# Side-chain swaps in a nanobody against a bacterial HEAT repeat protein

The target, a bacterial HEAT repeat domain-containing protein: MKFKNAFAPTEDELREWAKDPDAEYPDEMSQDWDLILADFDMAPTLITLACEESPNRKFFISCLYILAGDCVRVGVRKAAIEKVENLFKLVPKDAPKDLQLWIKRSQILFEQPSSYEYQGWGYGDLAYNSDT

The starting nanobody: QVQLVESGGGLVQAGGSLRLSCAASGFTVSDYGMHWYRQAPGKEREWVAAISWRRDEPHYADSVKGRFTISRDNAKNTVYLQMNSLKPEDTAVYYCNVLLKDYYLKKVFYWGQGTQVTVSS

Modelled complex:
């Protein structure tokens, strides 16, 4: 699948991509596409798609972990923390449990930024770890 | 503040080799994905190679696979592009690039000044 602009894909493009379990990242994004999509302009779309059933829905949650982690990865960024906390209000109360866990884990991270660990937050691998 | 300084460009005959360097300051190269792009006269800037932040894993455009090698020296805060088997089509200004996030997590692209590579037939 080809994107019109892989730096700012549309929700419909991402929904189509999410349905293909063999889909690859755009070539110019390689390993960094989740880092690029982990921003506040994309976050409402990431939440919407994380709530939809698809083979690749966990990718959207991994972008949300990266976004929350970036608030503390290179210094604690209080303004960014507040923006992520406002994003929690967009998550439906009946959202999937793994997305609700993202909220809980992010709140713990913001209370204790020293708990940041590179694999889970910097790679977004916590999206694939539902233990708790 | 953030700077990227490319070097190592020059004039080389087809089939020759060059090694480009990108010296970074104001950030740590091991914390971010680092990229090489190139721009030939009258053409749009095109992506050439990347080295992943997370796995130190290289990726290449099809036009340069098997000929170019991207690498990183974290102690020198420097990224390299080894270019072998150069072709006249590789003639371009080569830029290194990084995507950073500012204090508000807004994406900011930083580019070097570029280094000219000219491959004569």

Let's get our bearings at the site. On one side, the target offered an acidic stretch, including D32, D34 and D39, interrupted by hydrophobic L35 and I36. On the other lay D70, R73 and R77, with the aromatics F40, Y118 and Y123 at the flanks. The binder's CDR2 set W53 and R54 near the target's L35 and tyrosines, while its CDR3 reached from the target's I36 across to R77.

Every structure and outcome here came from computer prediction, and none was measured. Residues are numbered sequentially along each chain, with no antibody scheme. Each mutant was built on the running best and compared with it.

## D31G and L100R

The first mutant combined D31G in CDR1 with L100R in CDR3, and predicted binding was essentially unchanged. The binder's D31 had only grazed the target's R73 and Y118, and L100 had no lasting partner. Neither replacement found one, and the binder's Y104 lost touch with target A79. The starting design remained the running best.

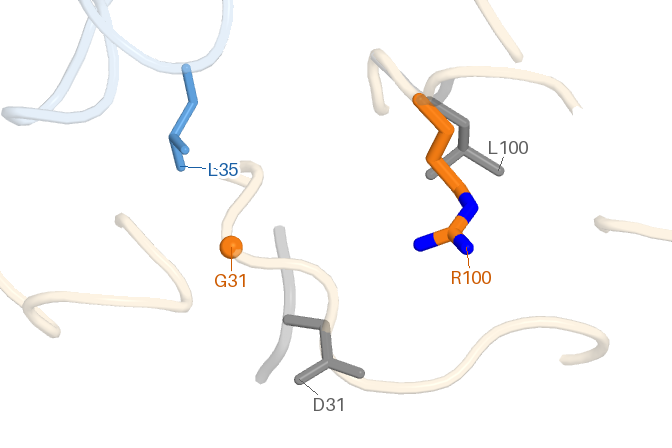
D31G and L100R near target L35, with the old binder laid onto the new pose; old side chains are gray, new ones orange and target residues blue. Only one of the repeated predictions is pictured each time, with dashes for its possible hydrogen bonds; a bond that most other predictions lack is treated as absent in the text.

## S52G and D102L

Pairing S52G with D102L was predicted to weaken binding. The binder's S52 had rested against target Q31, and the backbone of its D102 had hydrogen-bonded to target R77. The mutant could not be placed reliably on the target, so we cannot read its contacts or divide the blame.

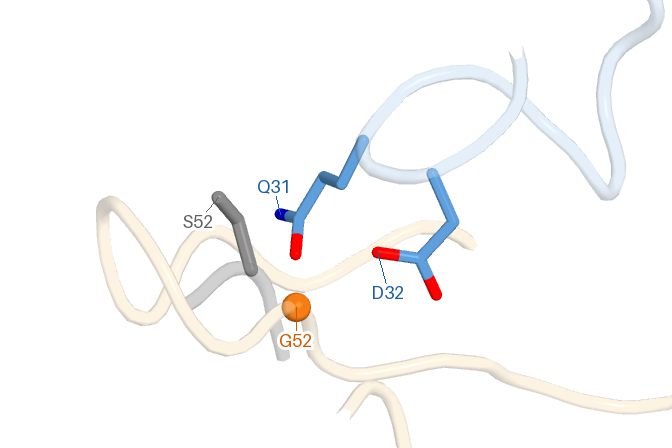
S52G with target Q31 and D32.

## L99M

L99M, in CDR3, made no real difference to predicted binding. Methionine leaned on the target's I36 just as leucine had, one flexible hydrophobic side chain standing in for another. Leucine stayed.

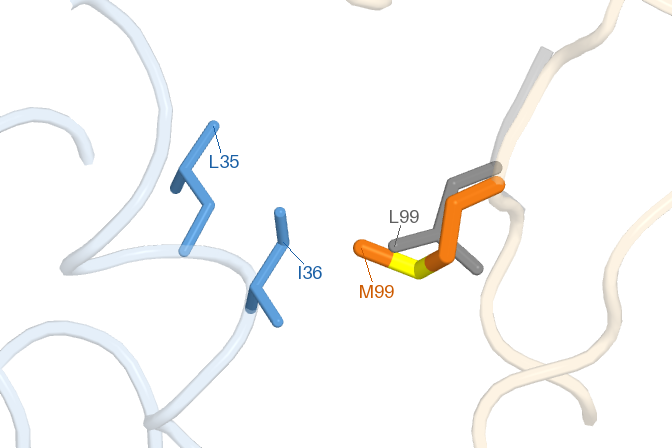
L99M with target L35 and I36.

## G33N

With G33N in CDR1, predicted binding improved. Glycine had hardly reached the target's D32, whereas asparagine lay against it and formed a hydrogen bond. The binder's D31 and K101 also gained backbone hydrogen bonds to target R73 and R77, respectively, although its S52 left target Q31. A side chain here plausibly filled a gap and settled the neighboring loops. This mutant became the running best.

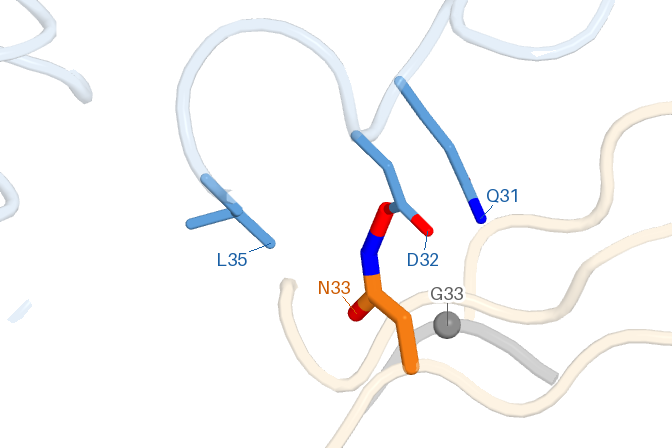
G33N with target Q31, D32 and L35.

## D102Y

D102Y gave a far poorer predicted binder. Aspartate's backbone had bonded to target R77, and with tyrosine no dependable pose emerged. Both mutants that put a bulkier, uncharged residue here had now failed to settle, so aspartate may support the loop's shape or suit the nearby positive charge. A backbone contact alone does not explain the loss.

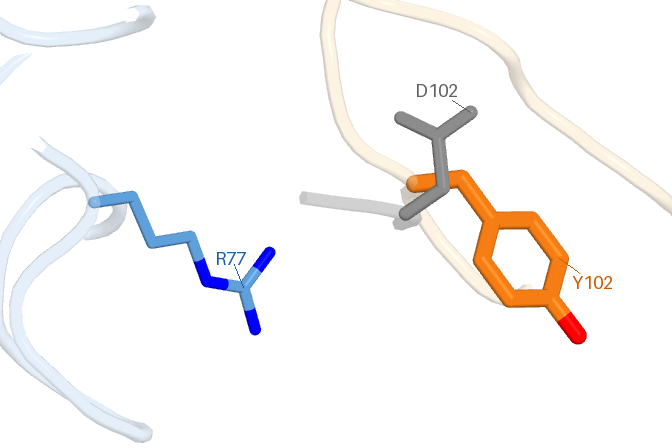
D102Y with target R77, the mutant laid onto the earlier design's pose.

## N33I and K106Y

Together, N33I and K106Y were predicted to strengthen binding. Isoleucine gave up the hydrogen bond to target D32 but stayed against that residue and reached hydrophobic L35. In CDR3, lysine had lacked a stable partner, while tyrosine nestled against the target's F40, D41 and K83 and hydrogen-bonded to K83. The binder's S52 now bonded to target D32 as well.

Both swaps added contact surface, so neither can take sole credit. Both went forward in the new running best.

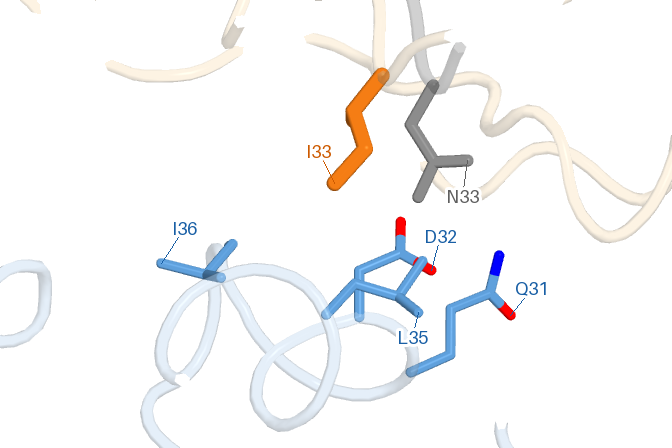
N33I with target Q31, D32, L35 and I36.

## P58R

P58R, in CDR2, was expected to hurt binding. Proline had merely brushed target Q31, and arginine found no consistent contact. Meanwhile the binder's E57 ended up near target D32, bringing two negative charges together. Proline's rigidity may have helped hold them apart.

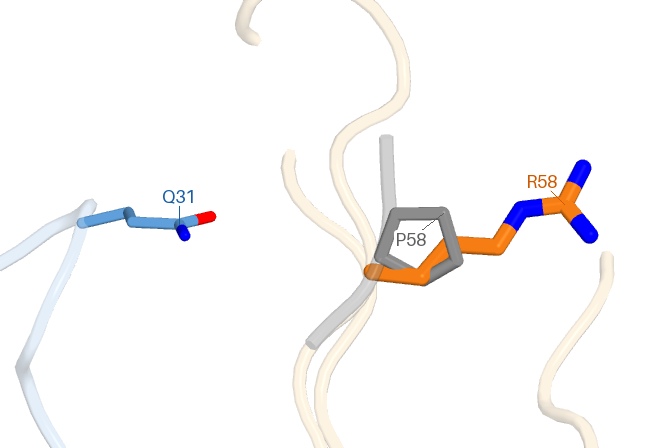
P58R with target Q31.

## W53L

Predicted binding fell sharply with W53L. Tryptophan had spanned the target's L35, R73 and Y118, with a backbone hydrogen bond to Y118. Leucine made only a backbone bond to target D32. The binder shifted, gaining contacts with target F7 and D27 while CDR1 lost R73, V74 and R77. Hydrophobicity alone apparently could not replace the broad ring.

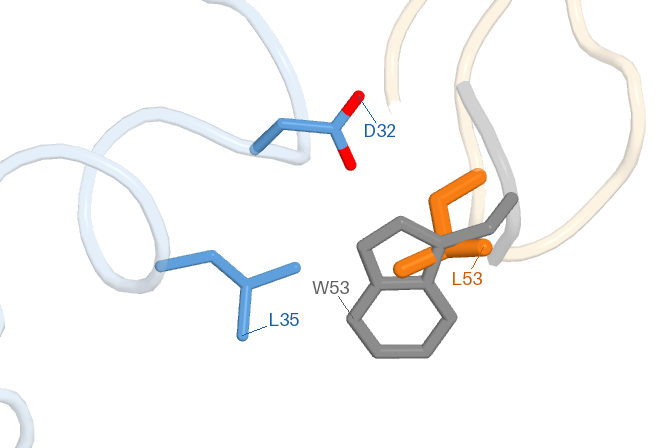
W53L with target D32 and L35, the old binder laid onto the new pose.

## Y32L

The CDR1 swap Y32L reduced predicted binding. The binder's tyrosine had hydrogen-bonded to target R77, which leucine's side chain cannot do, and leucine held no lasting contact. The binder's neighboring D31 also let go of target R73 and V74, suggesting that tyrosine steadied this part of the loop.

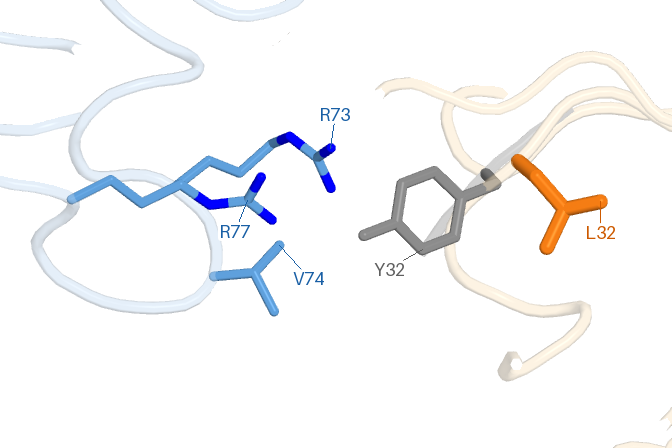
Y32L with target R73, V74 and R77.

## W53I and K101L

The mutant carrying W53I and K101L was a much poorer predicted binder. Of tryptophan's partners on the target, isoleucine kept only L35. Lysine had formed a salt bridge with target D70 and hydrogen bonds to the backbone of L35 and A38. Leucine lost all of those, leaving a nonpolar group against the acid. Either swap could be costly, and this pair cannot separate them.

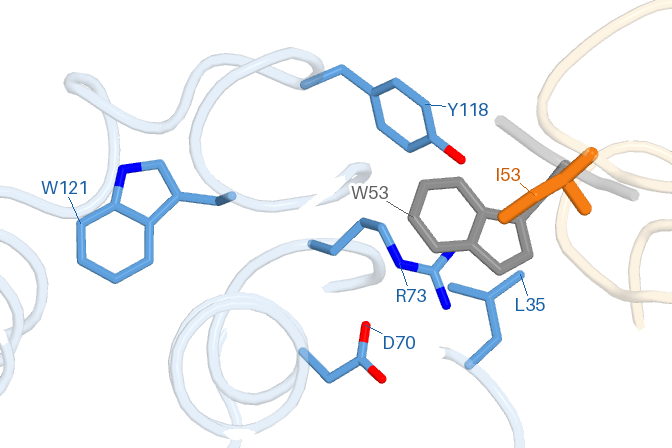
W53I with target L35, D70, R73, Y118 and W121.

## R54E

Reversing a charge with R54E was predicted to weaken binding. Arginine had formed salt bridges with the target's D32 and D34, bonded to Q31's backbone and lain along L35, Y118 and Y123. Glutamate only skimmed Y123, and CDR2's backbone bonds to target Y118 disappeared. The acidic patch probably repelled the new negative charge.

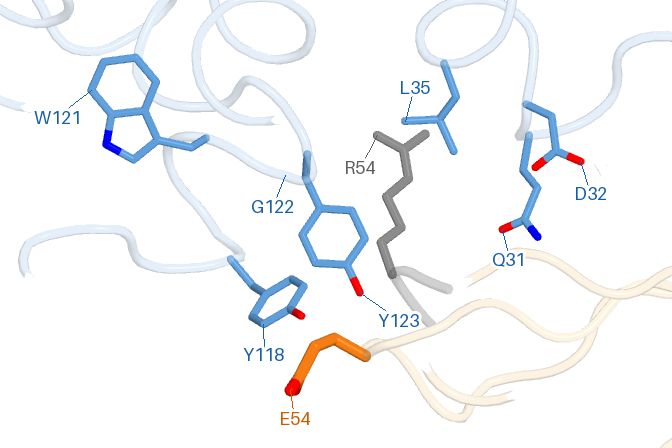
R54E with target Q31, D32, L35, Y118, Y123 and nearby residues.

## R54G and Y103K

R54G with Y103K left predicted binding about level. Glycine kept just the backbone bond to target Y118, but the binder's R55 stepped in, forming a salt bridge with target D34 and touching L35. Lysine made only glancing contacts where tyrosine had rested on target R77 and A79.

So the binder's R54 was replaceable in this setting, perhaps because glycine, unlike glutamate, let a neighbor supply the positive charge. The running best kept both original residues.

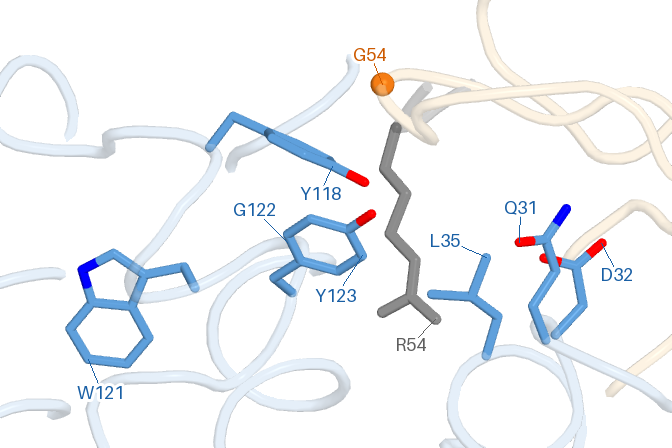
R54G with target Q31, D32, L35, Y118, Y123 and nearby residues.

## R55G

Predicted binding was reduced by R55G. Arginine's backbone had hydrogen-bonded to target Y118, and glycine made no persistent contact. The binder's R54 also came off that tyrosine, and its L105 lost a backbone bond to target F40. Glycine can make backbone bonds too, so the cause may have been a looser loop or less positive charge near the target's acids.

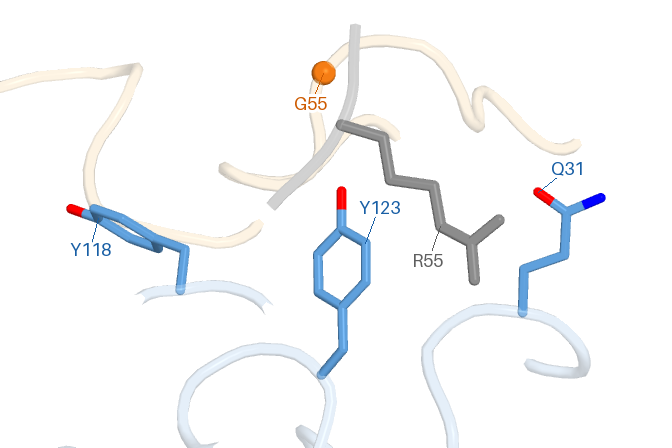
R55G with target Q31, Y118 and Y123.

## W53D

W53D was expected to hurt binding badly. In place of tryptophan's broad contact with target L35, R73 and Y118, aspartate scarcely reached Y118 and Y123. The binder's Y32, R54 and R55 each lost a hydrogen bond too. As with leucine, removing the ring seemed to unsettle both CDR1 and CDR2.

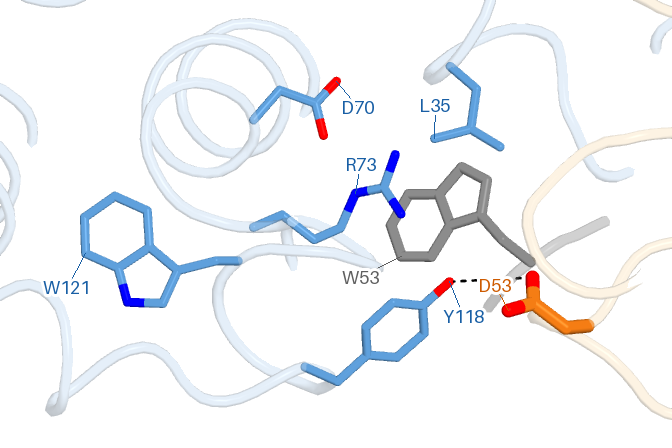
W53D with target L35, D70, R73, Y118 and W121.

## W53A and Y103L

Combining W53A with Y103L produced a poorer predicted binder. Alanine made only a backbone bond to target D32, and leucine lost tyrosine's bond to the backbone of target K78. The binder slid toward target E28 and M29, and CDR1 again released R73, V74 and R77. The contacts do not explain why this cost less than the other tryptophan replacements.

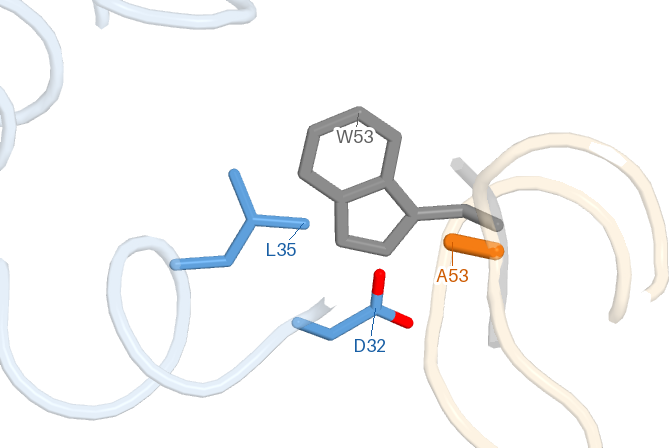
W53A with target D32 and L35, the old binder laid onto the new pose.

## E57I

After E57I, predicted binding was much the same. Glutamate's backbone had bonded to target Q31, which isoleucine only brushed, and the binder's I33 lost contact with target D32. These contacts seemed dispensable, or were offset by removing a negative charge near an acidic surface. The swap was not kept.

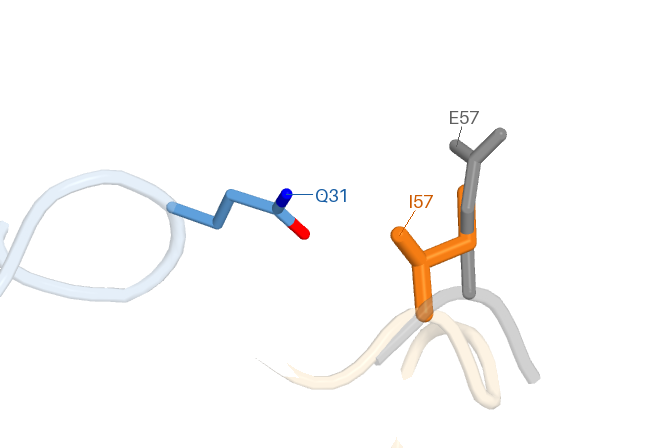
E57I with target Q31.

## Y103E

Y103E was predicted to be roughly neutral. Glutamate still touched target A79 but lost tyrosine's contact with R77 and its bond to K78's backbone. Along with the earlier lysine mutant, this suggested a position tolerant of either charge. Tyrosine remained.

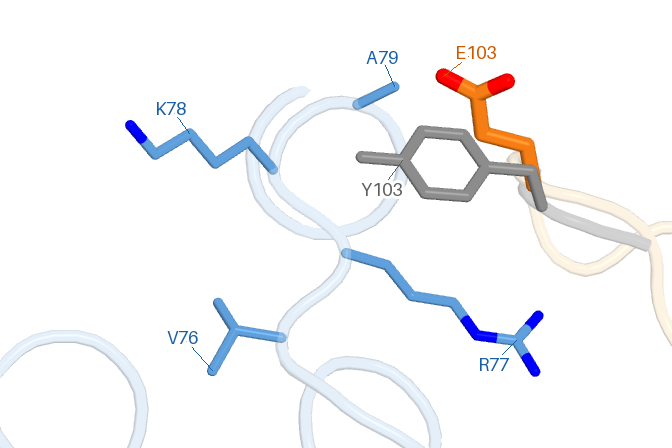
Y103E with target V76, R77, K78 and A79.

## L99V

Shortening a CDR3 side chain with L99V improved predicted binding. Leucine had touched target I36, whereas valine had no regular target contact. The binder's I33 reached I36 instead, while its W53 lost the backbone bond to target Y118.

Valine may have left room for a snugger fit that leucine and methionine did not. However, the same I33 contact had appeared in poorer mutants, so it cannot explain the gain alone. This mutant became the running best.

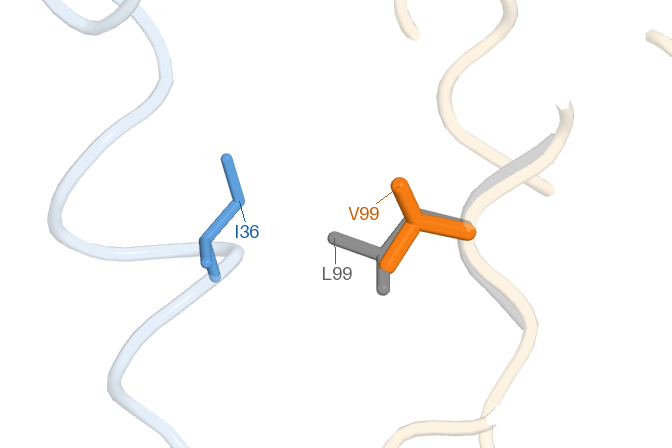
L99V with target I36.

## What this target wants from a binder

The best design overall carried G33I, L99V and K106Y. It was a far better predicted binder than the start, with a confidently modelled interface.

Its sequence: QVQLVESGGGLVQAGGSLRLSCAASGFTVSDYIMHWYRQAPGKEREWVAAISWRRDEPHYADSVKGRFTISRDNAKNTVYLQMNSLKPEDTAVYYCNVVLKDYYLYKVFYWGQGTQVTVSS

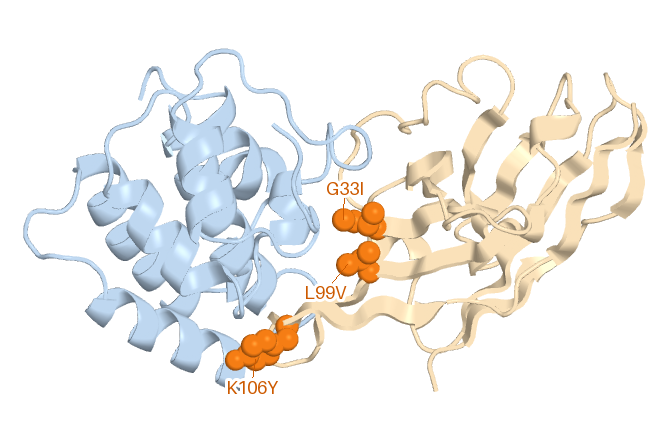
The whole final complex, with the target pale blue, the binder pale orange and side chains that differ from the start as orange spheres.

So what do the predictions favor? Above all, they favor tryptophan at binder position 53, across target L35, R73 and Y118. Nearby, they favor a hydrogen-bonding tyrosine at binder position 32 for target R77, and positive charge at binder position 54 or 55 facing target D32 and D34. Around target L35 and I36, the preferred binder combination was isoleucine at 33 with a compact valine at 99.

In CDR3, the predictions favor keeping aspartate at 102 and placing tyrosine at 106 against target F40 and K83, though that tyrosine arrived together with I33. The binder's K101 and K107 paired with target D70 and D39, and its L105 sat among target F40, L67, C71 and A80. Those three look well matched, but none was tested alone.

The predictions argue against a smaller residue at binder position 53, an acid at 54, glycine at 55, a bulky aromatic at 102, or trading the proline at 58 for arginine. Binder positions 57 and 103 appeared more forgiving, as did 31 and 100 in the starting design. Whether any of these designs really binds remains a question for experiment.